# Fitting a helical minibinder to a phage connector protein

A surface made of leucine, alanine and methionine offers a binder few charges to pair with and few side chains to hydrogen-bond to. That is the problem at this site on a gp6-like phage head-tail connector protein from Betaproteobacteria. The mostly helical patch is largely nonpolar, with a histidine and several serines supplying polar groups.

Target sequence: MPLISMDLALAHLRAESGDEDILIRLYADAAVQAVCDYTERQFYPDQAQLDAAMLAGTAGDAPKVATASVLAAALLMLGHLYANREDTVVGVSVAELPMGAKSLLSSYRVGMGA

Starting binder, 64 residues: MSEEEEEDRAERREILEEFREWPDEERRAFEDVFEVLKENGQLDEWLDELYEEFEEEYEELLEE

The predicted pose of the binder on its target:
Amino acid sequence: MPLISMDLALAHLRAESGDEDILIRLYADAAVQAVCDYTERQFYPDQAQLDAAMLAGTAGDAPKVATASVLAAALLMLGHLYANREDTVVGVSVAELPMGAKSLLSSYRVGMGA
Amino acid sequence: MSEEEEEDRAERREILEEFREWPDEERRAFEDVFEVLKENGQLDEWLDELYEEFEEEYEELLEE
């Protein structure tokens, strides 16, 4: 199961299911990936999925069940991507998380801000 | 109380100081995320405390 469900993504963006569903799904997944990359951790939606990854030997480094703060950071990134989807200034180039997202994630980083 | 609780409170304070410096649109995005998570029952206690403190500071910004 993805960390950001489609229902949560739509609720956050105040969007209705429709023509943008594929794009919104893409942004939600990209947002979660950005969070994982920033923290250098793999986040799982619940303990059962983390346990399954550990059992299968597919868990990444420093695996953790996502807390509300991790989910909030991912949603901030999702909103950022969505707001800029029609902006022609630069492509989606959101290599860096919004500041609030980074603040929420600081205690989850391997090496504490290294 | 516990060292963990003191660290939690200090971390929340630092976060609040950090996003005070950001543009209104980023602070509004922060509030929107808190609200949707609260409505969905997906806040935990730590984040709920952060939201309460954020709400107090955001009220000062509502004078616009």
């Amino acid at each position: 199961m993805p960390l950001i469900s489609m229902d949560l993504a739509l609720a956050h963006l105040r969007a209705e299911s429709g023509d943008e569903d594929i794009l919104i799904r893409l942004y939600a997944d990209a947002a979660v990936q950005a969070v994982c990359d920033y923290t250098e951790r793999q986040f799982y939606p619940d303990q059962a999925q983390l346990d399954a990854a550990m059992l299968a030997g597919t868990a990444g480094d420093a695996p953790k069940v996502a807390t509300a703060s991790v989910l909030a950071a991912a949603l901030l990134m999702l909103g950022h991507l969505y707001a800029n989807r029609e902006d022609t200034v630069v492509g989606v180039s959101v290599a860096e998380l919004p500041m609030g997202a980074k603040s929420l994630l600081s205690s989850y980083r391997v090496g504490m801000g290294a | 109380m516990s060292e963990e609780e003191e660290e939690d409170r200090a971390e929340r304070r630092e976060i609040l100081e950090e996003f005070r410096e950001w543009p209104d649109e980023e602070r509004r995005a922060f509030e929107d995320v808190f609200e949707v998570l609260k409505e969905n029952g997906q806040l935990d206690e730590w984040l709920d405390e952060l939201y309460e403190e954020f709400e107090e500071e955001y009220e000062e910004l509502l004078e616009e």

Every structure and binding outcome here is computed, and none is measured.

The binder has three helices. The middle one lays F30, V33, V36 and L37 against the target, while the first hydrogen-bonds to target serines through E11 and E18. Each candidate is built from, and compared with, the best design so far, called the reference. Changes always refer to binder residues.

## The middle helix and its neighbors

The first candidate is V36L, at a valine resting on target A11 and H12. The predicted binding outcome, against the starting design, is a wash. Leucine also reaches target L8, but binder V33 loses touch with target H12, so the two effects may cancel. The reference stays.

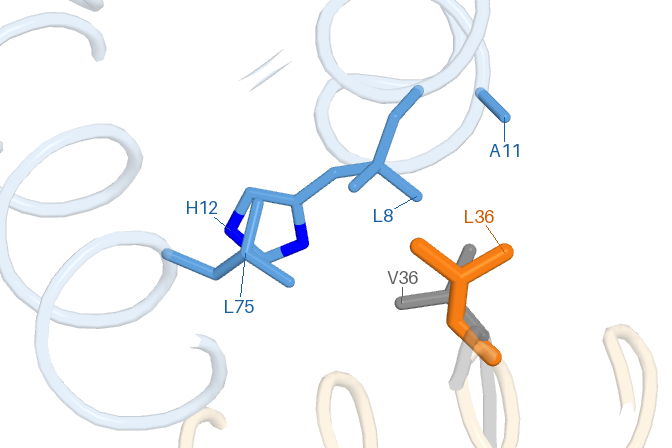
Close-up of V36L with target L8, A11, H12 and L75, showing the old side chain in gray, the new one in orange and target residues in blue. Dashes in these pictures mark polar contacts in a single prediction; the text follows the consensus of the predictions, so the two can differ.

F54I changes a third-helix residue with no lasting target contact. This variant shows better predicted binding and becomes the reference. I54 does not engage the target either, but binder W22 now meets target S103, binder P23 meets target M99, and binder L47 meets target S69. The smaller side chain may let the helices settle differently.

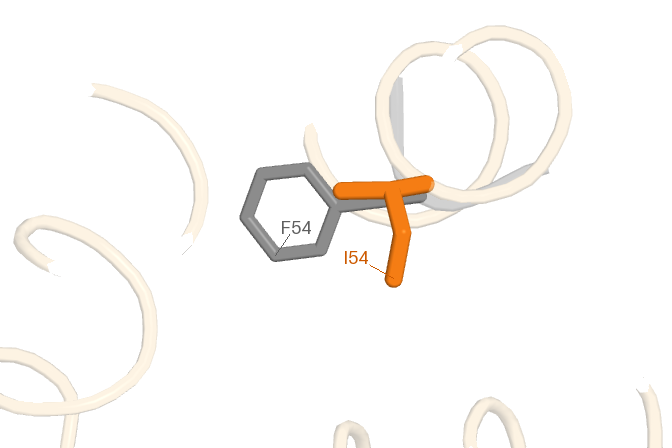
Close-up of F54I, with no target residue near enough to draw.

A29S and L50Q come together, at residues that only graze target L76 and L104, respectively. If both are applied, binding is expected to drop sharply. No reliable bound arrangement emerges, and the pair is discarded. Both changes add polarity, which might disturb the interface margin or the binder's own packing.

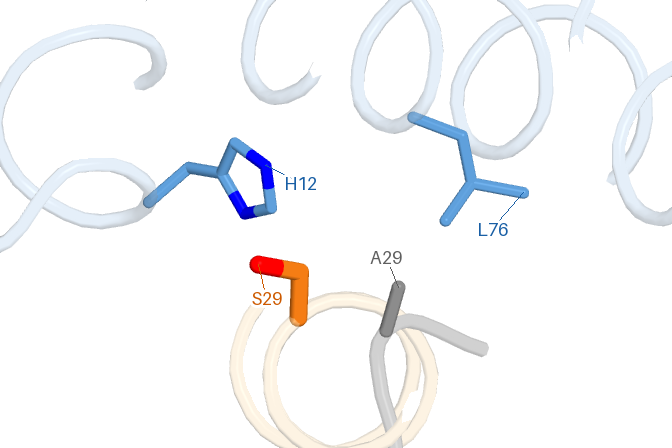
Close-up of A29S with target H12 and L76.

The next candidate combines E26D, L37Q and L47A. E26 lies against target M99 and hydrogen-bonds to its backbone, L37 covers target L71, A72 and L75, and L47 sits on target A68 and S69. Predicted engagement of the target wanes greatly, and the reference stands. The binder's placement becomes uncertain. Shortening a hydrogen-bonding side chain and removing two leucines could each do harm, and their effects cannot be separated.

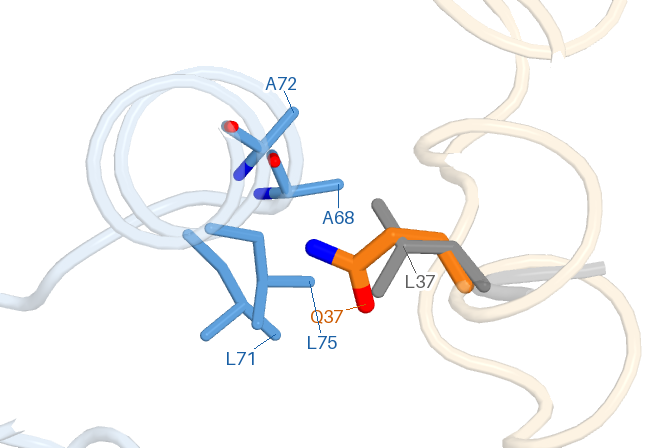
Close-up of L37Q, with the variant overlaid on the earlier design's pose, beside target A68, L71, A72 and L75.

A29G with L50K returns to the residues that skim target L76 and L104. This binder is predicted to bind far more weakly than the reference and is set aside. Again there is no trustworthy model of the complex. Glycine tends to destabilize helices, and lysine is costly to bury. Both paired substitutions suggest that at least one of these positions matters more than its faint contact implies.

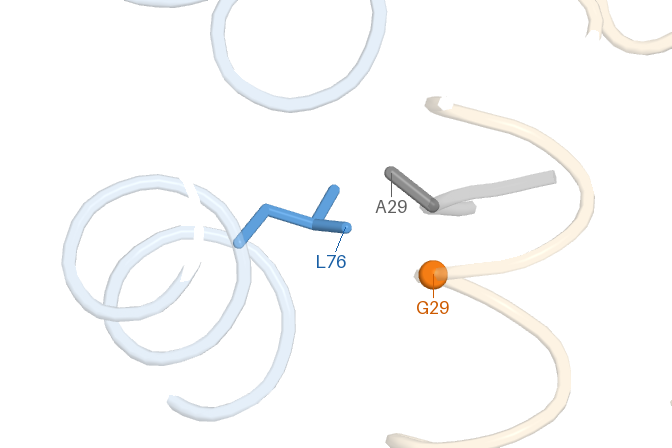
Close-up of A29G with target L76.

V36L reappears, now with E18Q and W46H. V36 rests on target A11 and H12, E18 hydrogen-bonds to target S103, and W46 brushes target S69. In terms of predicted binding, the trio is an improvement, and all three carry forward. Q18 keeps the hydrogen bond without a charge, L36 adds target L8, and H46 remains marginal, while binder Q42 eases off target L71. V36L alone was neutral in an earlier reference, so its companions or the combination may be responsible.

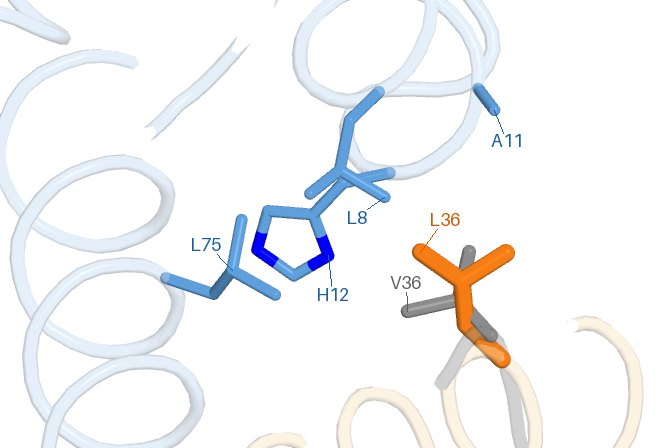
Close-up of V36L with target L8, A11, H12 and L75.

L37E alters just the leucine covering target L71, A72 and L75. The computed outcome is a heavy loss, and leucine stays. The binder has no dependable placement. Those three target side chains offer a carboxylate nothing to replace its bound water. Together with the candidate containing L37Q, this suggests that the position needs a hydrophobic residue.

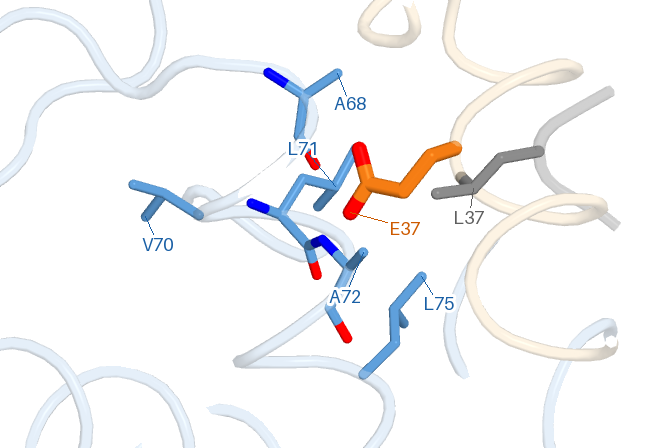
Close-up of L37E, with the variant overlaid on the earlier design's pose, beside target A68, V70, L71, A72 and L75.

## Around target M99 and along the third helix

E26G removes a side chain that lies along target P98 and M99 and hydrogen-bonds to the M99 backbone. The variant shows much poorer predicted binding and is not kept. Glycine holds none of these contacts, and binder W22 loses target S103. Glutamate probably anchors this edge through both its length and its polar tip, and glycine may also loosen the helix.

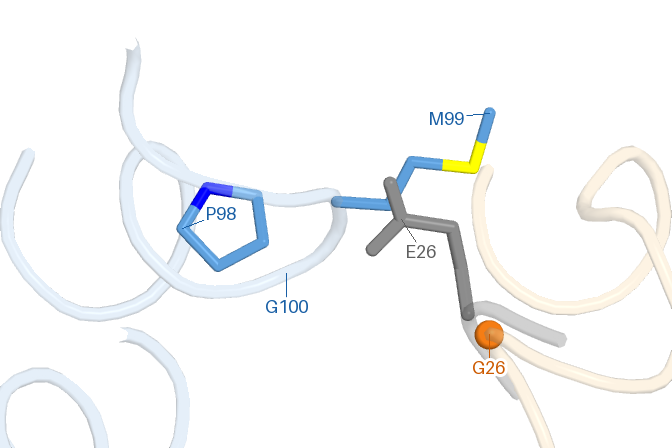
Close-up of E26G with target P98, M99 and G100.

W22K, L47M and D48A are tried together. W22 spans target M99, G100 and S103, L47 touches target A68 and S69, and D48 has no regular partner. With these changes, modelled binding falls steeply, so the reference holds. K22 retains only target M99. Binder P23 loses that methionine, and binder E26 loses target P98 and its backbone hydrogen bond. M47 keeps leucine's contacts and A48 makes none, which points tentatively to the missing tryptophan ring.

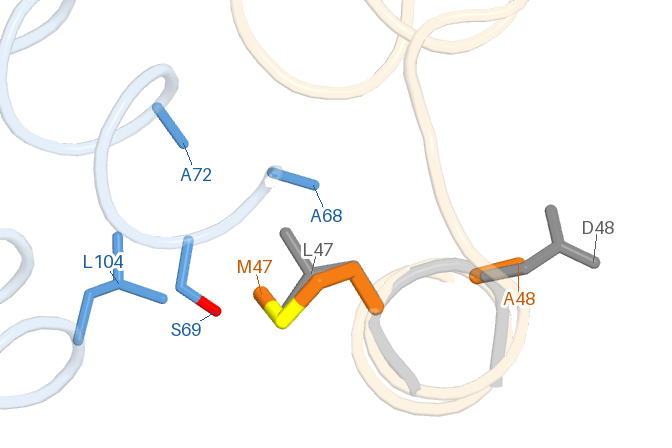
Close-up of L47M and D48A with target A68, S69, A72 and L104.

L47F puts a ring where leucine meets target A68 and S69. Predicted engagement wanes, and the change is dropped. F47 adds target A72, and new contacts include hydrogen bonds from binder W22 to target S103 and binder E26 to the target G100 backbone. However, binder F30 and V33 both lose target L76, and F30 loses target G100. The extra bulk may lever the middle helix out of its seat.

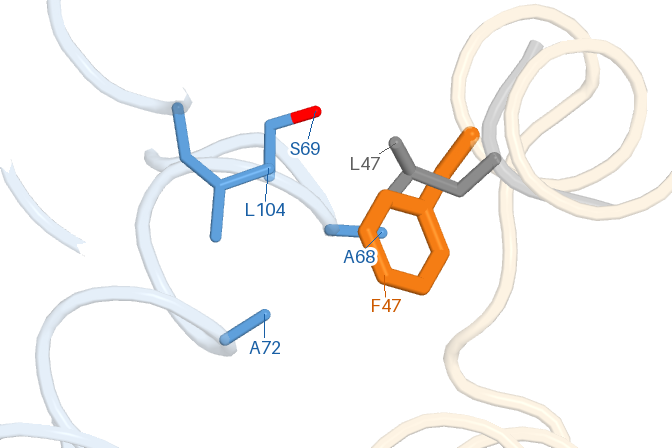
Close-up of L47F with target A68, S69, A72 and L104.

Next come Q18L, P23V and L47M. Q18 hydrogen-bonds to target S103, P23 leans on target M99, and L47 lies on target A68 and S69. This binder is expected to bind much more weakly, leaving the reference in place. L18 and V23 lose hold of the target, as does binder W22. Meanwhile, binder M47 and I54 reach target L104, and binder I54 and E57 meet target S103. The binder seems to tilt toward its third helix, though no single change can be blamed.

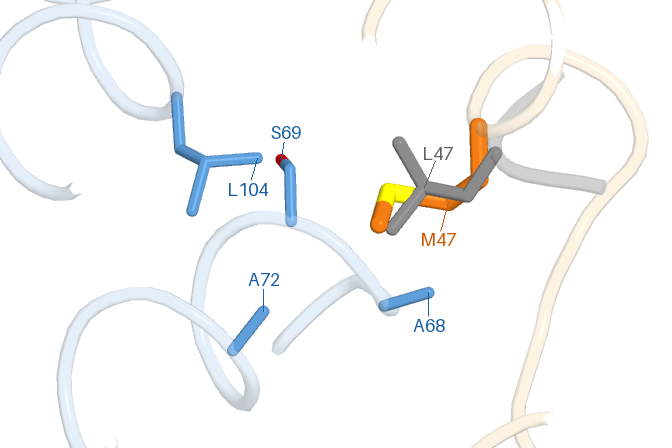
Close-up of L47M with target A68, S69, A72 and L104.

P23Y alone replaces the loop proline touching target M99. For predicted binding, this is a long step backward, and proline stays. Tyrosine finds no stable contact, binder W22 loses target G100 and S103, and binder E26 loses target P98. Proline's constrained backbone probably positions both residues, which would also fit the disruption accompanying P23V.

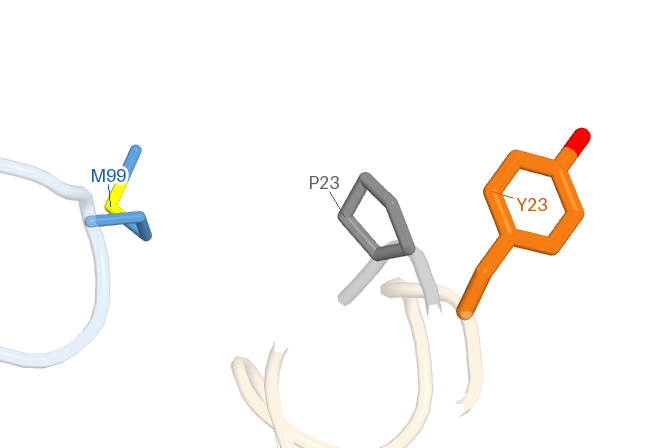
Close-up of P23Y with target M99.

## The rim and the central face

E14R, E31I and Q42K form the next candidate. Neither glutamate has a lasting target contact, and Q42 only skims target L8, A68 and L71. The predicted outcome is a gain, and all three enter the reference. K42 settles against target L8 and L71, R14 and I31 stay clear of the target, and binder E26 loses target P98. Lysine's long carbon chain can cover leucines while its charge stays in water. The acidic binder also sheds negative charge, so either effect might contribute.

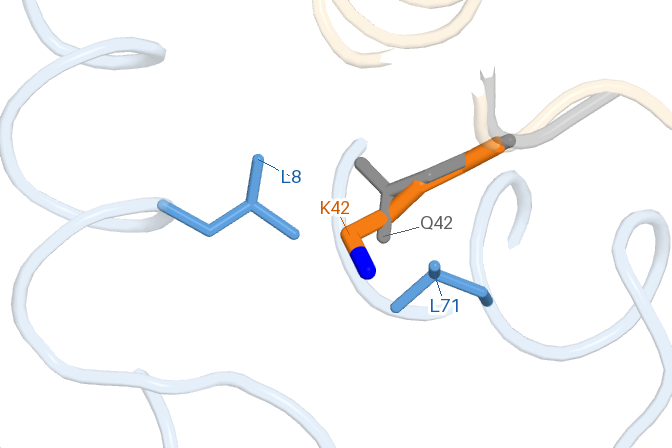
Close-up of Q42K with target L8 and L71.

E26Y, F30I and L47T alter three contacts: E26 with target M99, F30 with target L76, G100 and L104, and L47 with target A68 and S69. The variant shows far poorer predicted binding and is discarded. Y26 touches target M99 without the backbone hydrogen bond, I30 misses target G100, and T47 keeps both partners. Binder F34 gains target A72 and L104, but binder K42 and D44 lose target L8 and A68, respectively. The lost bond and ring are plausible causes, though neither is isolated.

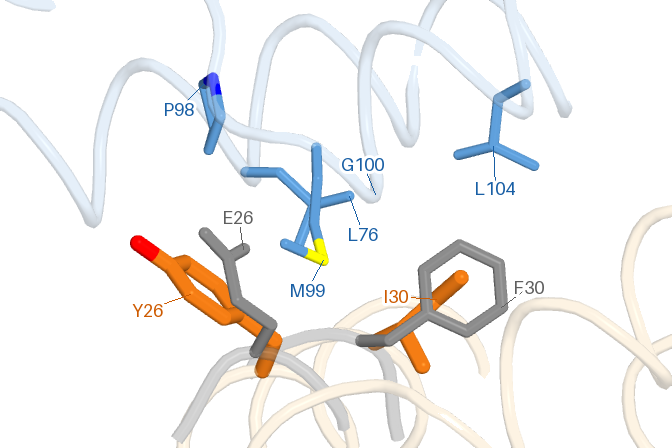
Close-up of F30I and E26Y with target L76, P98, M99, G100 and L104.

R14K swaps a residue with no settled target partner. If it is applied, binding is predicted to stay flat, so arginine remains. Lysine just grazes target S106, and binder E26 regains target P98. These two positive side chains appear interchangeable here.

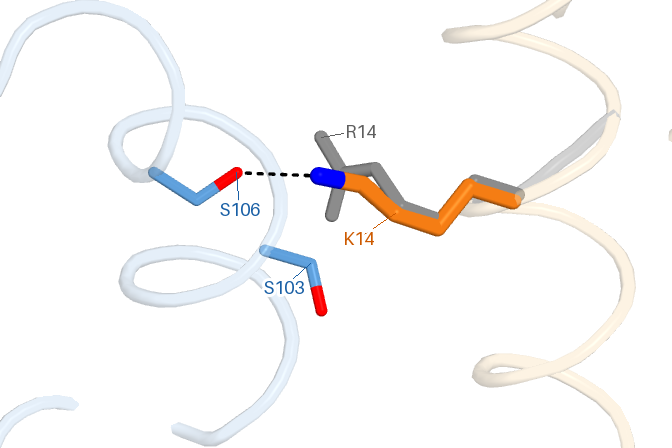
Close-up of R14K with target S103 and S106.

E6R and E63A replace glutamates near the binder's ends, neither in regular contact with the target. Predicted engagement intensifies, and both changes are kept. The new residues also stay off the interface, so contacts do not explain the gain. Reduced negative charge is one possibility.

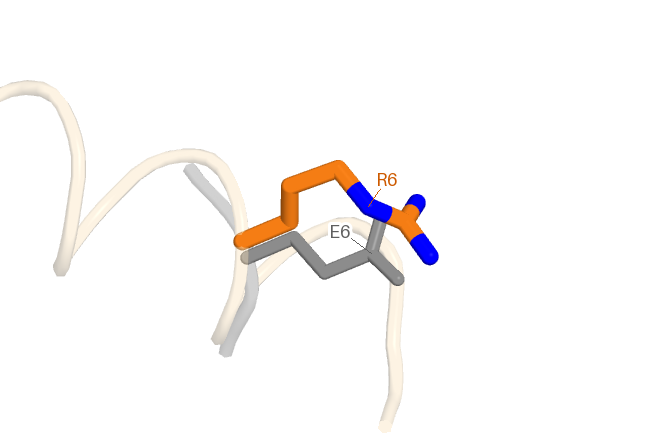
Close-up of E6R, with no target residue near enough to draw.

## The whole interface

This last reference is the best design overall, carrying E6R, E14R, E18Q, E31I, V36L, Q42K, W46H, F54I and E63A. It has a confidently modelled interface and far better predicted binding than the start.

Final binder: MSEEEREDRAERRRILEQFREWPDEERRAFIDVFELLKENGKLDEHLDELYEEIEEEYEELLAE

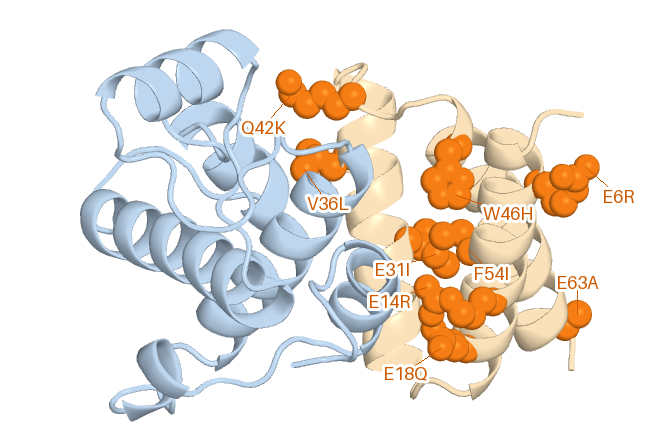
The final complex, with the target in pale blue, the binder in pale orange and side chains that differ from the start as orange spheres.

The predictions favor a hydrophobic middle helix, with binder F30, V33 and L37 covering the target patch of L71, A72, L75, L76 and L104. Valine or leucine serves at binder position 36, against target A11 and H12, and lysine fits position 42, beside target L8 and L71. At binder position 47, over target A68 and S69, leucine is preferred to phenylalanine.

Around target M99, they favor the binder's broad W22 ring, rigid P23 and an E26 long enough to hydrogen-bond to the target backbone. A polar side chain at binder position 18 supplies a hydrogen bond to target S103. Away from the interface, fewer glutamates and isoleucine at position 54 accompany predicted gains.

They disfavor a carboxylate at binder position 37, glycine at 26, replacing P23, and changing A29 and L50 together to glycine or polar residues. Added contacts are best avoided when they come at the cost of the central packing or the hold around target M99.